Reshaping a nanobody against a Campylobacter copper-binding protein

The target, a DUF461 domain copper-binding protein from Campylobacter: MKKLFVFFIFLTYCFSGEIEISNVFAKQTMDHKNGAVFMDITNNLEADVKIIGASSSAYEAVELHTHKIMDNMMAMVKINDIDIPKDSTIKLMPKGLHFMLFGAKKEINNNKGIDLTINFNTGKSVTIKNILLFDAKKKLFLEK

The starting binder, a nanobody (VHH) of 112 residues: EVQLVESGGGLVQAGGSLRLSCVASGILLEFAIIAWYRQPPGNERDWVATIAGRFLQYADSVKGRFTVSRDNAKNTLYLQMNSLEPEDTATYYCWDEFFEIWGQGTLVTVSS

Computed backbone of the complex, before any changes:
């Protein structure tokens, strides 16, 4: 009972779901045309799953990306999927795995944020709504 | 370490053309989100154009006159500026969105 209550306190979105998403954080580029989304994903299913794609109604495309070092140069490369082993948590973070948001269809309303739909190889999807986007250099412009 | 170096600025008559270059080191431009900004004298930096994967985005003030392109073999970003106007006078900067790095800038002066 007490352990079960503690687990529910740490759940964010998917407190009754089999895929749990938490610690969602997003940034947009200074021109407001592109962005990135980061999160933790916990697989409570009995089987390994893969993220095979994602989409947002606010952007022309969403891609899965990772960091690589190629000949001592940094590269942010598109990948086709992200493995999420059973009973594991995968962290999507700025210098690692993440979602890239390309081509904002119109100026983003930061009061509402954006949606993100994540597609799994199981044929199921998870939609996160109202993701707020932070500006990279907002503080500099506040000091005018 | 990531570094961006702009070049190609200079003095040009109105109606003329210039091509700016931005050479990168420490990052592969093919896989980056890189933008051009410009700072007119006495003003703030204004967004000009961005290349992000296959997506090209332009400020309304430069659409149809400016073109962004990339040479991956030279790790170089270009800004082709045509039909230049005196209002295009500014210091032009490269900006890398991921490392949040500016180049040193290159001055473009468009005379009437």
């Amino acid at each position: 009972m007490k352990k079960l209550f503690v687990f529910f306190i740490f759940l964010t979105y998917c407190f009754s779901g089999e895929i749990e998403i938490s610690n969602v954080f997003a940034k947009q580029t200074m021109d407001h045309k592109n962005g990135a989304v980061f999160m933790d994903i916990t697989n409570n299913l009995e089987a390994d799953v893969k993220i095979i794609g994602a989409s947002s109604s606010a952007y022309e495309a969403v891609e899965l990306h990772t960091h690589k070092i190629m000949d001592n140069m940094m590269a942010m490369v598109k990948i086709n999927d992200i493995d999420i082993p059973k009973d594991s948590t995968i962290k999507l973070m700025p210098k690692g795995l993440h979602f890239m948001l390309f081509g904002a269809k119109k100026e983003i309303n930061n009061n509402k944020g954006i949606d993100l739909t994540i597609n799994f190889n199981t044929g199921k999807s998870v939609t996160i709504k109202n993701i707020l986007l932070f500006d990279a250099k907002k503080k500099l412009f506040l000091e005018k | 370490e990531v570094q961006l170096v702009e070049s190609g600025g200079g003095l040009v008559q109105a109606g003329g053309s210039l091509r700016l270059s931005c050479v990168a080191s420490g990052i592969l431009l093919e896989f980056a989100i890189i933008a051009w900004y410009r700072q007119p004298p006495g003003n703030e930096r204004d967004w000009v154009a961005t290349i992000a994967g296959r997506f090209l985005q332009y400020a309304d003030s430069v659409k149809g006159r400016f073109t962004v392109s990339r040479d991956n073999a030279k790790n170089t970003l270009y800004l082709q500026m045509n039909s230049l106007e005196p209002e295009d006078t500014a210091t032009y900067y490269c900006w890398d969105e991921f490392f949040e790095i500016w180049g040193q800038g290159t001055l473009v002066t468009v005379s009437s």

Residues are numbered sequentially along each chain, without an antibody numbering scheme. The site on the target includes a methionine-rich stretch from Met70 to Met76, which meets the binder's CDR1, and a loop from Thr29 to Lys33, which meets parts of all three CDRs and the framework. Target Glu60, Ala61, Glu63 and Phe102 face CDR2, while target Lys27 and His67 face CDR3.

All structures and outcomes here are computed, and none has been checked by experiment. Each variant is compared with the parent sequence, meaning the best design up to that point.

Q: Phe31 in the binder's CDR1 rests against target Ala75, Met76 and Val77. What does the replacement F31L do?

A: Predicted affinity falls, and Phe31 stays. Leucine keeps only the contact with Ala75, probably because it cannot span the patch that the broad aromatic ring covers.

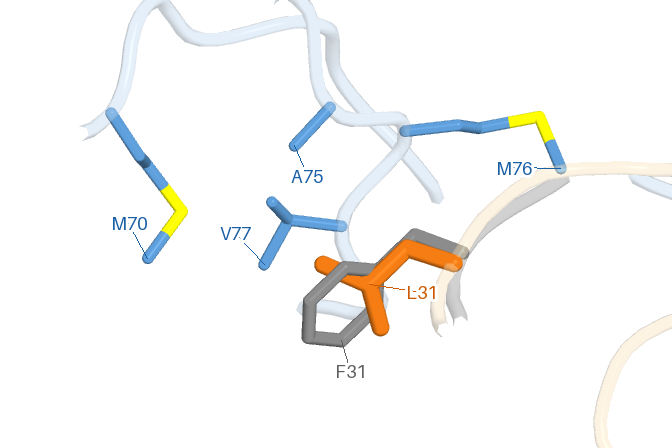
F31L beside target Met70, Ala75, Met76 and Val77, with the old side chain in gray, the new one in orange and the target's residues in blue. These views use one predicted model apiece and draw its polar contacts as dashes; the text follows the consensus of the predictions, so the two can differ.

Q: Binder Leu28, also in CDR1, lies against target Met70 and Met73 and forms a backbone-to-backbone hydrogen bond with target Met74. How does L28I fare?

A: Predicted affinity is about the same, so the parent sequence stands. Isoleucine holds both methionine contacts and adds target Ala75, but the hydrogen bond is gone. Similar hydrophobic coverage may be enough here.

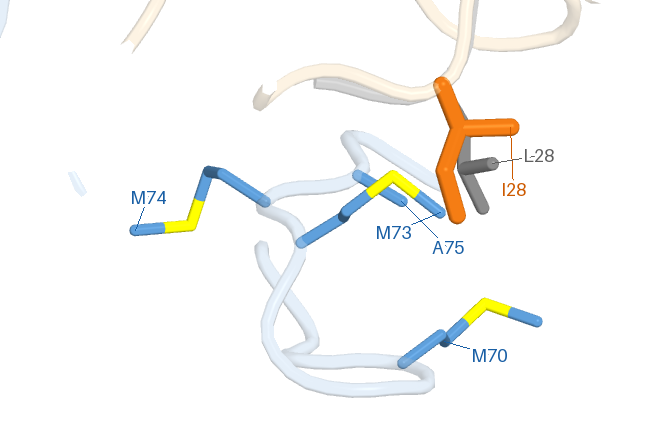
L28I with target Met70, Met73, Met74 and Ala75.

Q: Gly53 in the binder's CDR2 only grazes target Phe102. What follows from G53S?

A: Predicted affinity rises, and Ser53 enters the parent sequence. Serine sits against Phe102, while binder Phe31 loses its contact with target Met76. A small side chain plausibly fills space beside the ring that glycine leaves empty, and it may also steady the loop.

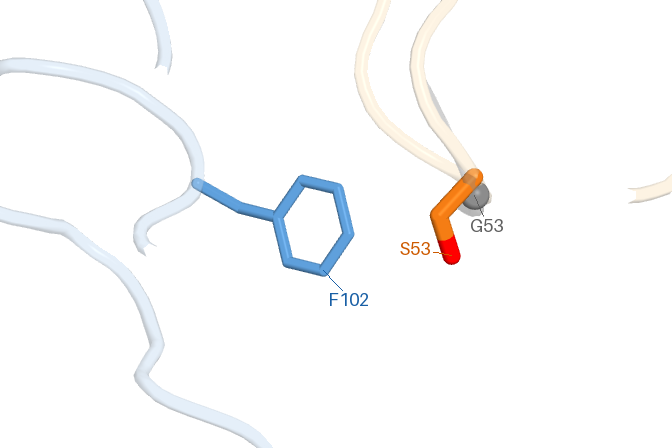
G53S next to target Phe102.

Q: With Ser53 in place, binder Leu28 still touches target Met70 and Met73 and hydrogen-bonds to the backbone of Met74. What does L28I do in this setting?

A: Predicted affinity again holds level, and Leu28 remains. Isoleucine contacts the same two methionines without the hydrogen bond, which suggests that this particular bond is dispensable.

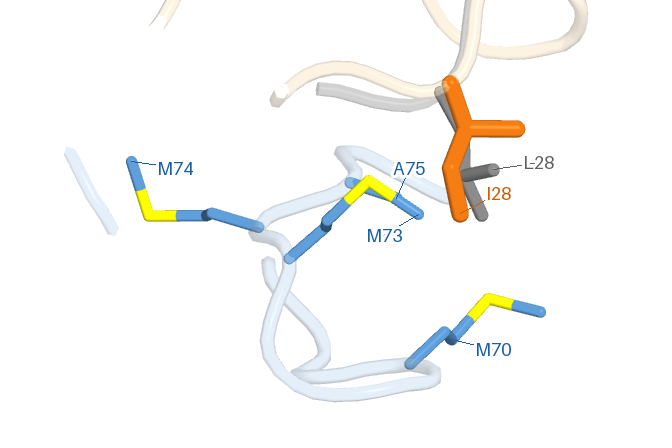
L28I in the Ser53 design, with target Met70, Met73, Met74 and Ala75.

Q: Phe99 in the binder's CDR3 leans on target Met74. What is the effect of F99S?

A: This variant raises predicted affinity and becomes the parent sequence. Serine hardly reaches Met74, so the contacts do not explain the gain. One possibility is that the bulky ring hinders the fit of the surrounding loop.

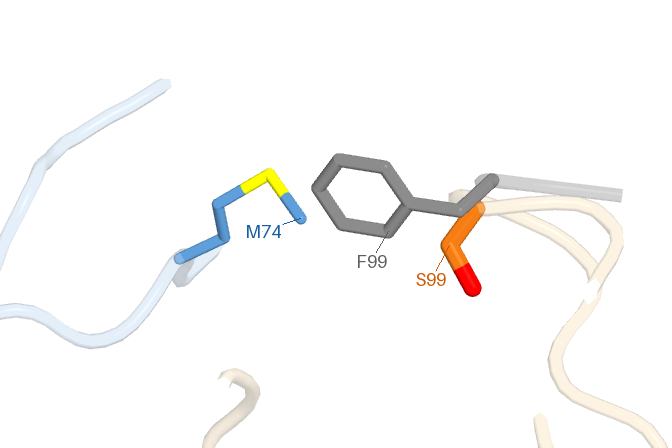
F99S near target Met74.

Q: Binder Phe31 now contacts target Met70, Ala75 and Val77. What happens with F31I?

A: Predicted affinity drops, and the replacement is discarded. Isoleucine touches target Ala75 and Met76 instead, and binder Gly26 and Leu28 both lose their backbone hydrogen bonds to target Met74. The side chain, branched close to the backbone, may push CDR1 out of alignment.

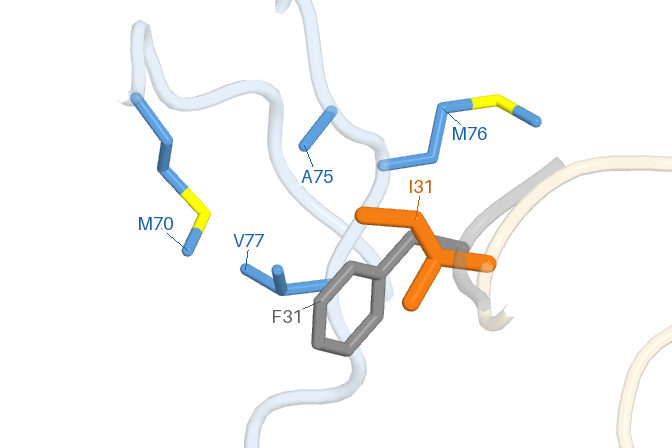
F31I with target Met70, Ala75, Met76 and Val77.

Q: Binder Leu28 retains its contacts with target Met70, Met73 and Met74, while binder Ile34 in CDR1 has no lasting contact with the target. What do L28I and I34L do together?

A: There is no clear change in predicted affinity, and neither is kept. Ile28 again touches Met70 and Met73 but lacks the hydrogen bond, and Leu34 makes no steady contact. Both replacements preserve size and hydrophobicity, which probably explains the indifference.

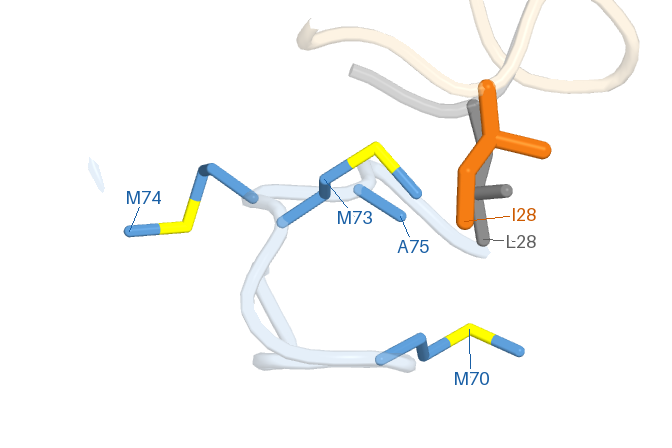
L28I, from the variant that also carries I34L, with target Met70, Met73, Met74 and Ala75.

Q: In the binder's CDR1, Phe31 rests on target Met70, Ala75 and Val77, and Ile33 on target Thr29, Asn34, Met100 and Phe102. What comes of combining F31G and I33V?

A: Predicted affinity rises, and both are carried forward. Gly31 just brushes target Met76, Val33 only lightly touches Met76 and the four former partners of Ile33, and binder Leu28 gains a contact with target Ala75. Less bulk, or the flexibility of glycine, may let the loop settle better, a freedom that leucine and isoleucine at 31 would not offer. Neither replacement is tested alone, so the gain belongs to the pair.

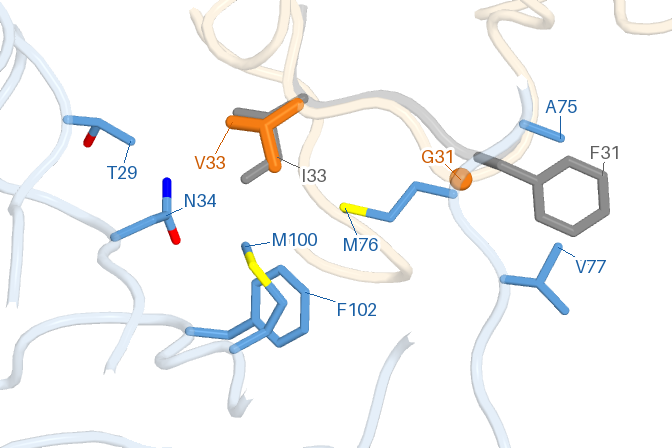
F31G and I33V with target Thr29, Asn34, Ala75, Met76, Val77, Met100 and Phe102.

Q: Thr50 in the binder's CDR2 hydrogen-bonds to target Asp31. How does T50Y fare?

A: Predicted affinity falls sharply, and Thr50 stays. The variant has no reliably modelled binding position, so its contacts cannot be described. Tyrosine also carries a hydroxyl, but its ring is probably too large for the space beside the target loop.

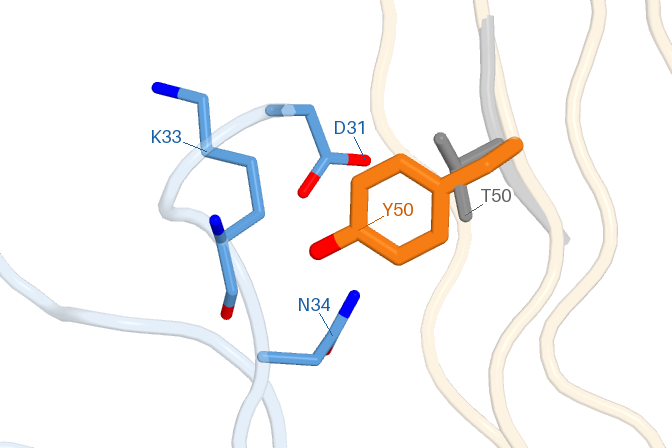
T50Y laid onto the earlier design's pose, with target Asp31, Lys33 and Asn34.

Q: Glu100 in the binder's CDR3 forms a salt bridge with target Lys27. What does E100D do?

A: Predicted affinity falls, so the parent sequence keeps Glu100. Aspartate contacts target Lys137 and forms a salt bridge there instead, and binder Glu97 no longer sits near the like charge of target Asp31. Neither change makes up the loss, suggesting that glutamate's extra reach toward Lys27 matters.

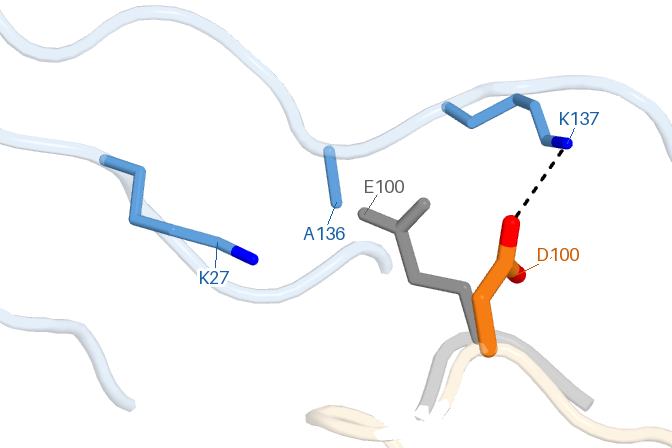
E100D with target Lys27, Ala136 and Lys137.

Q: Binder Thr50 still makes its hydrogen bond to target Asp31. What is the result of T50K?

A: The fall in predicted affinity is large, and the variant is dropped. Lysine forms a salt bridge with Asp31 and a hydrogen bond to target Thr29, but binder Tyr37 and Glu97 lose their hydrogen bonds to the backbone of target Asp31 and Met30, respectively. As with tyrosine, excess size is the likely cause, here outweighing a complementary charge.

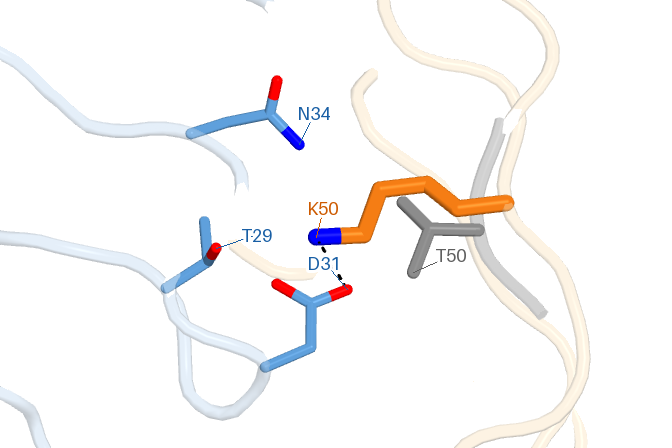
T50K with target Thr29, Asp31 and Asn34.

Q: Binder Leu28 now touches target Met70, Met73 and Ala75 and has its backbone hydrogen bond to Met74. What happens with L28R?

A: Predicted affinity is essentially unchanged, and Leu28 is retained. Arginine preserves all these interactions, and binder Glu100 gains a backbone hydrogen bond with target Lys139. The hydrocarbon stem of arginine can probably stand in for leucine, as isoleucine does.

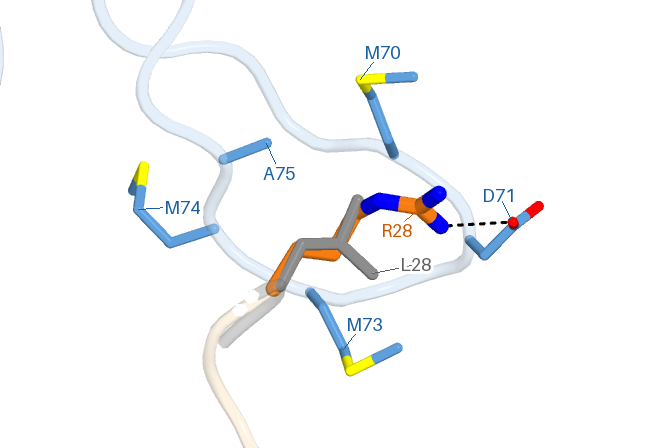
L28R with target Met70, Asp71, Met73, Met74 and Ala75.

Q: Trp95 in the binder's CDR3 lies against target Met30. What follows from W95F?

A: Predicted affinity stays about level, leaving the parent sequence as it is. Phenylalanine still covers Met30, so the smaller ring appears sufficient. Binder Glu97 gains a contact with Met30 and a hydrogen bond to the backbone of target Asp31, binder Phe98 reaches target Thr29, and binder Trp47 loses its hydrogen bond to Asp31. These shifts may cancel out.

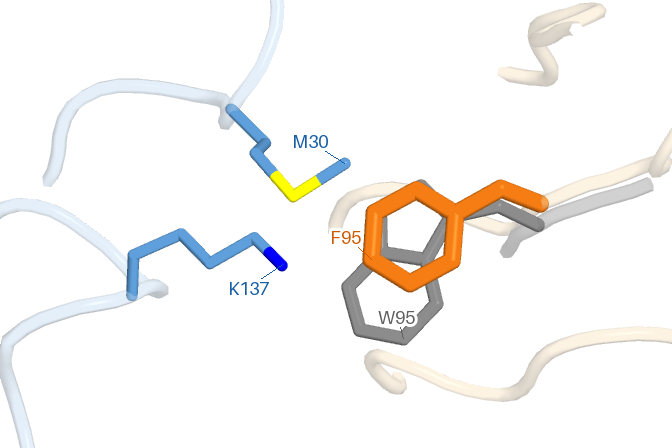
W95F with target Met30 and Lys137.

Q: Phe98 in the binder's CDR3 contacts target His67 and Lys95. What is the effect of F98M?

A: It makes little difference to predicted affinity and is not adopted. Methionine only skims His67 and misses Lys95, so the ring's contacts seem to contribute little overall.

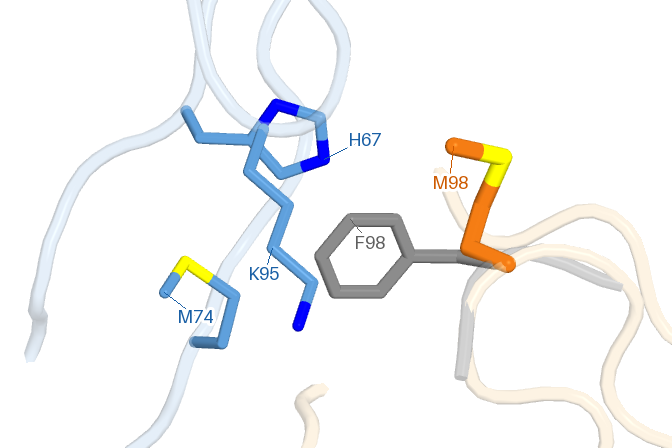
F98M with target His67, Met74 and Lys95.

Q: Ile27 in the binder's CDR1 makes only glancing contact with target Met73 and Met74. What does I27P do?

A: Predicted affinity falls steeply, and Ile27 stays. Proline rests on Met73, but binder Gly26 loses its backbone hydrogen bond to Met74 and binder Leu28 comes off target Met70 and Met73. Binder Phe98 picks up target Thr29, Gly35 and Ala36 without offsetting the loss. Proline restricts the backbone, and probably bends this stretch away from the shape that pairs with the target.

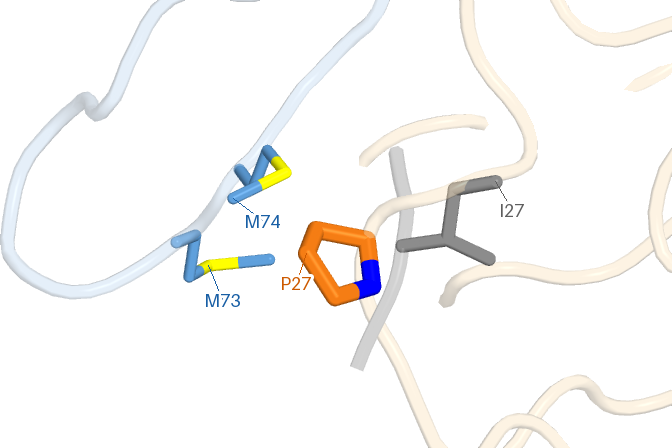
I27P with target Met73 and Met74.

Q: Binder Gly31 is only just in touch with target Met76. How does G31H fare?

A: Predicted affinity falls, and Gly31 is kept. Histidine makes fuller contact with Met76 and reaches target Val77, so the added contacts do not account for the result. With Val33 present, the loop may need the room or flexibility of glycine, or a polar ring may suit this hydrophobic patch poorly.

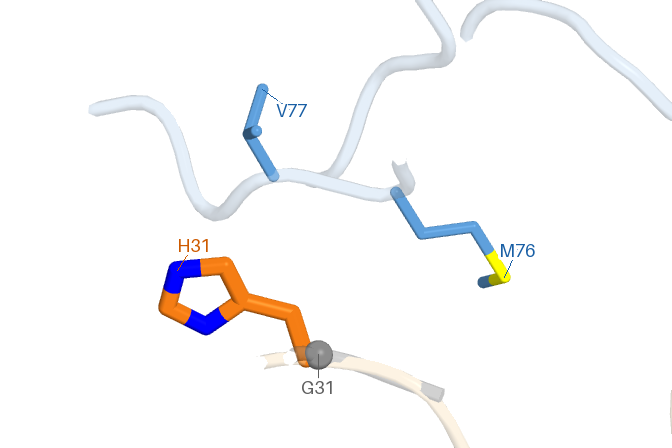
G31H with target Met76 and Val77.

The best design carries F31G, I33V, G53S and F99S. Its modelled interface is confident, and its predicted affinity is far above that of the starting binder.

Its sequence: EVQLVESGGGLVQAGGSLRLSCVASGILLEGAVIAWYRQPPGNERDWVATIASRFLQYADSVKGRFTVSRDNAKNTLYLQMNSLEPEDTATYYCWDEFSEIWGQGTLVTVSS

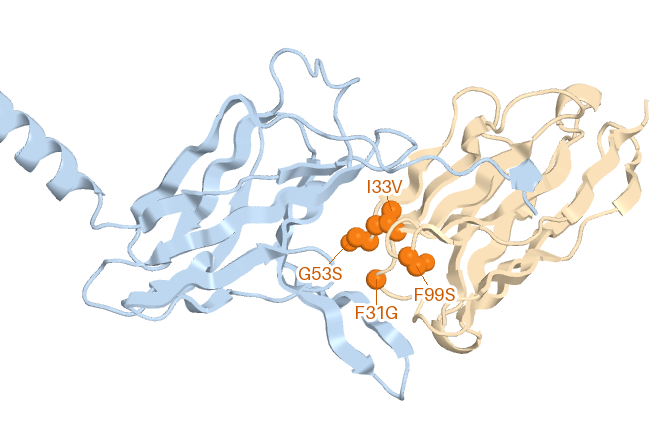
The whole final complex, with the target in pale blue, the binder in pale orange and the side chains that differ from the start as orange spheres.

Against this target, the predictions favor a close fit around the Met30 and Asp31 loop. Binder Tyr37, Trp95 and Trp102 surround target Met30, with phenylalanine also acceptable at 95, while Tyr37, Trp47 and Thr50 hydrogen-bond to target Asp31. Position 50 does best with the short, polar threonine, and large residues such as tyrosine and lysine are to be avoided there.

Along the target's methionine-rich stretch, the predictions favor a CDR1 backbone that pairs with Met74, which argues against proline at binder position 27. Position 28 accepts leucine, isoleucine or arginine, each offering hydrocarbon surface to the methionines. Gly31 together with Val33 is preferred, whereas leucine and isoleucine at 31 do worse than phenylalanine, and histidine worse than glycine.

Elsewhere, the predictions favor serine at binder position 53 against target Phe102, serine over phenylalanine at 99, and glutamate over aspartate at 100 to reach target Lys27. Position 98 takes phenylalanine or methionine. The modelled interface also includes binder Arg54 paired with target Glu63, binder Ala52 and Phe55 on target Phe102, binder Gln57 bonded to target Asn34 and binder Arg45 on target Phe141, though no variant tests these. Overall, the predictions favor side chains that fit without disturbing their neighbors over those that simply add contacts.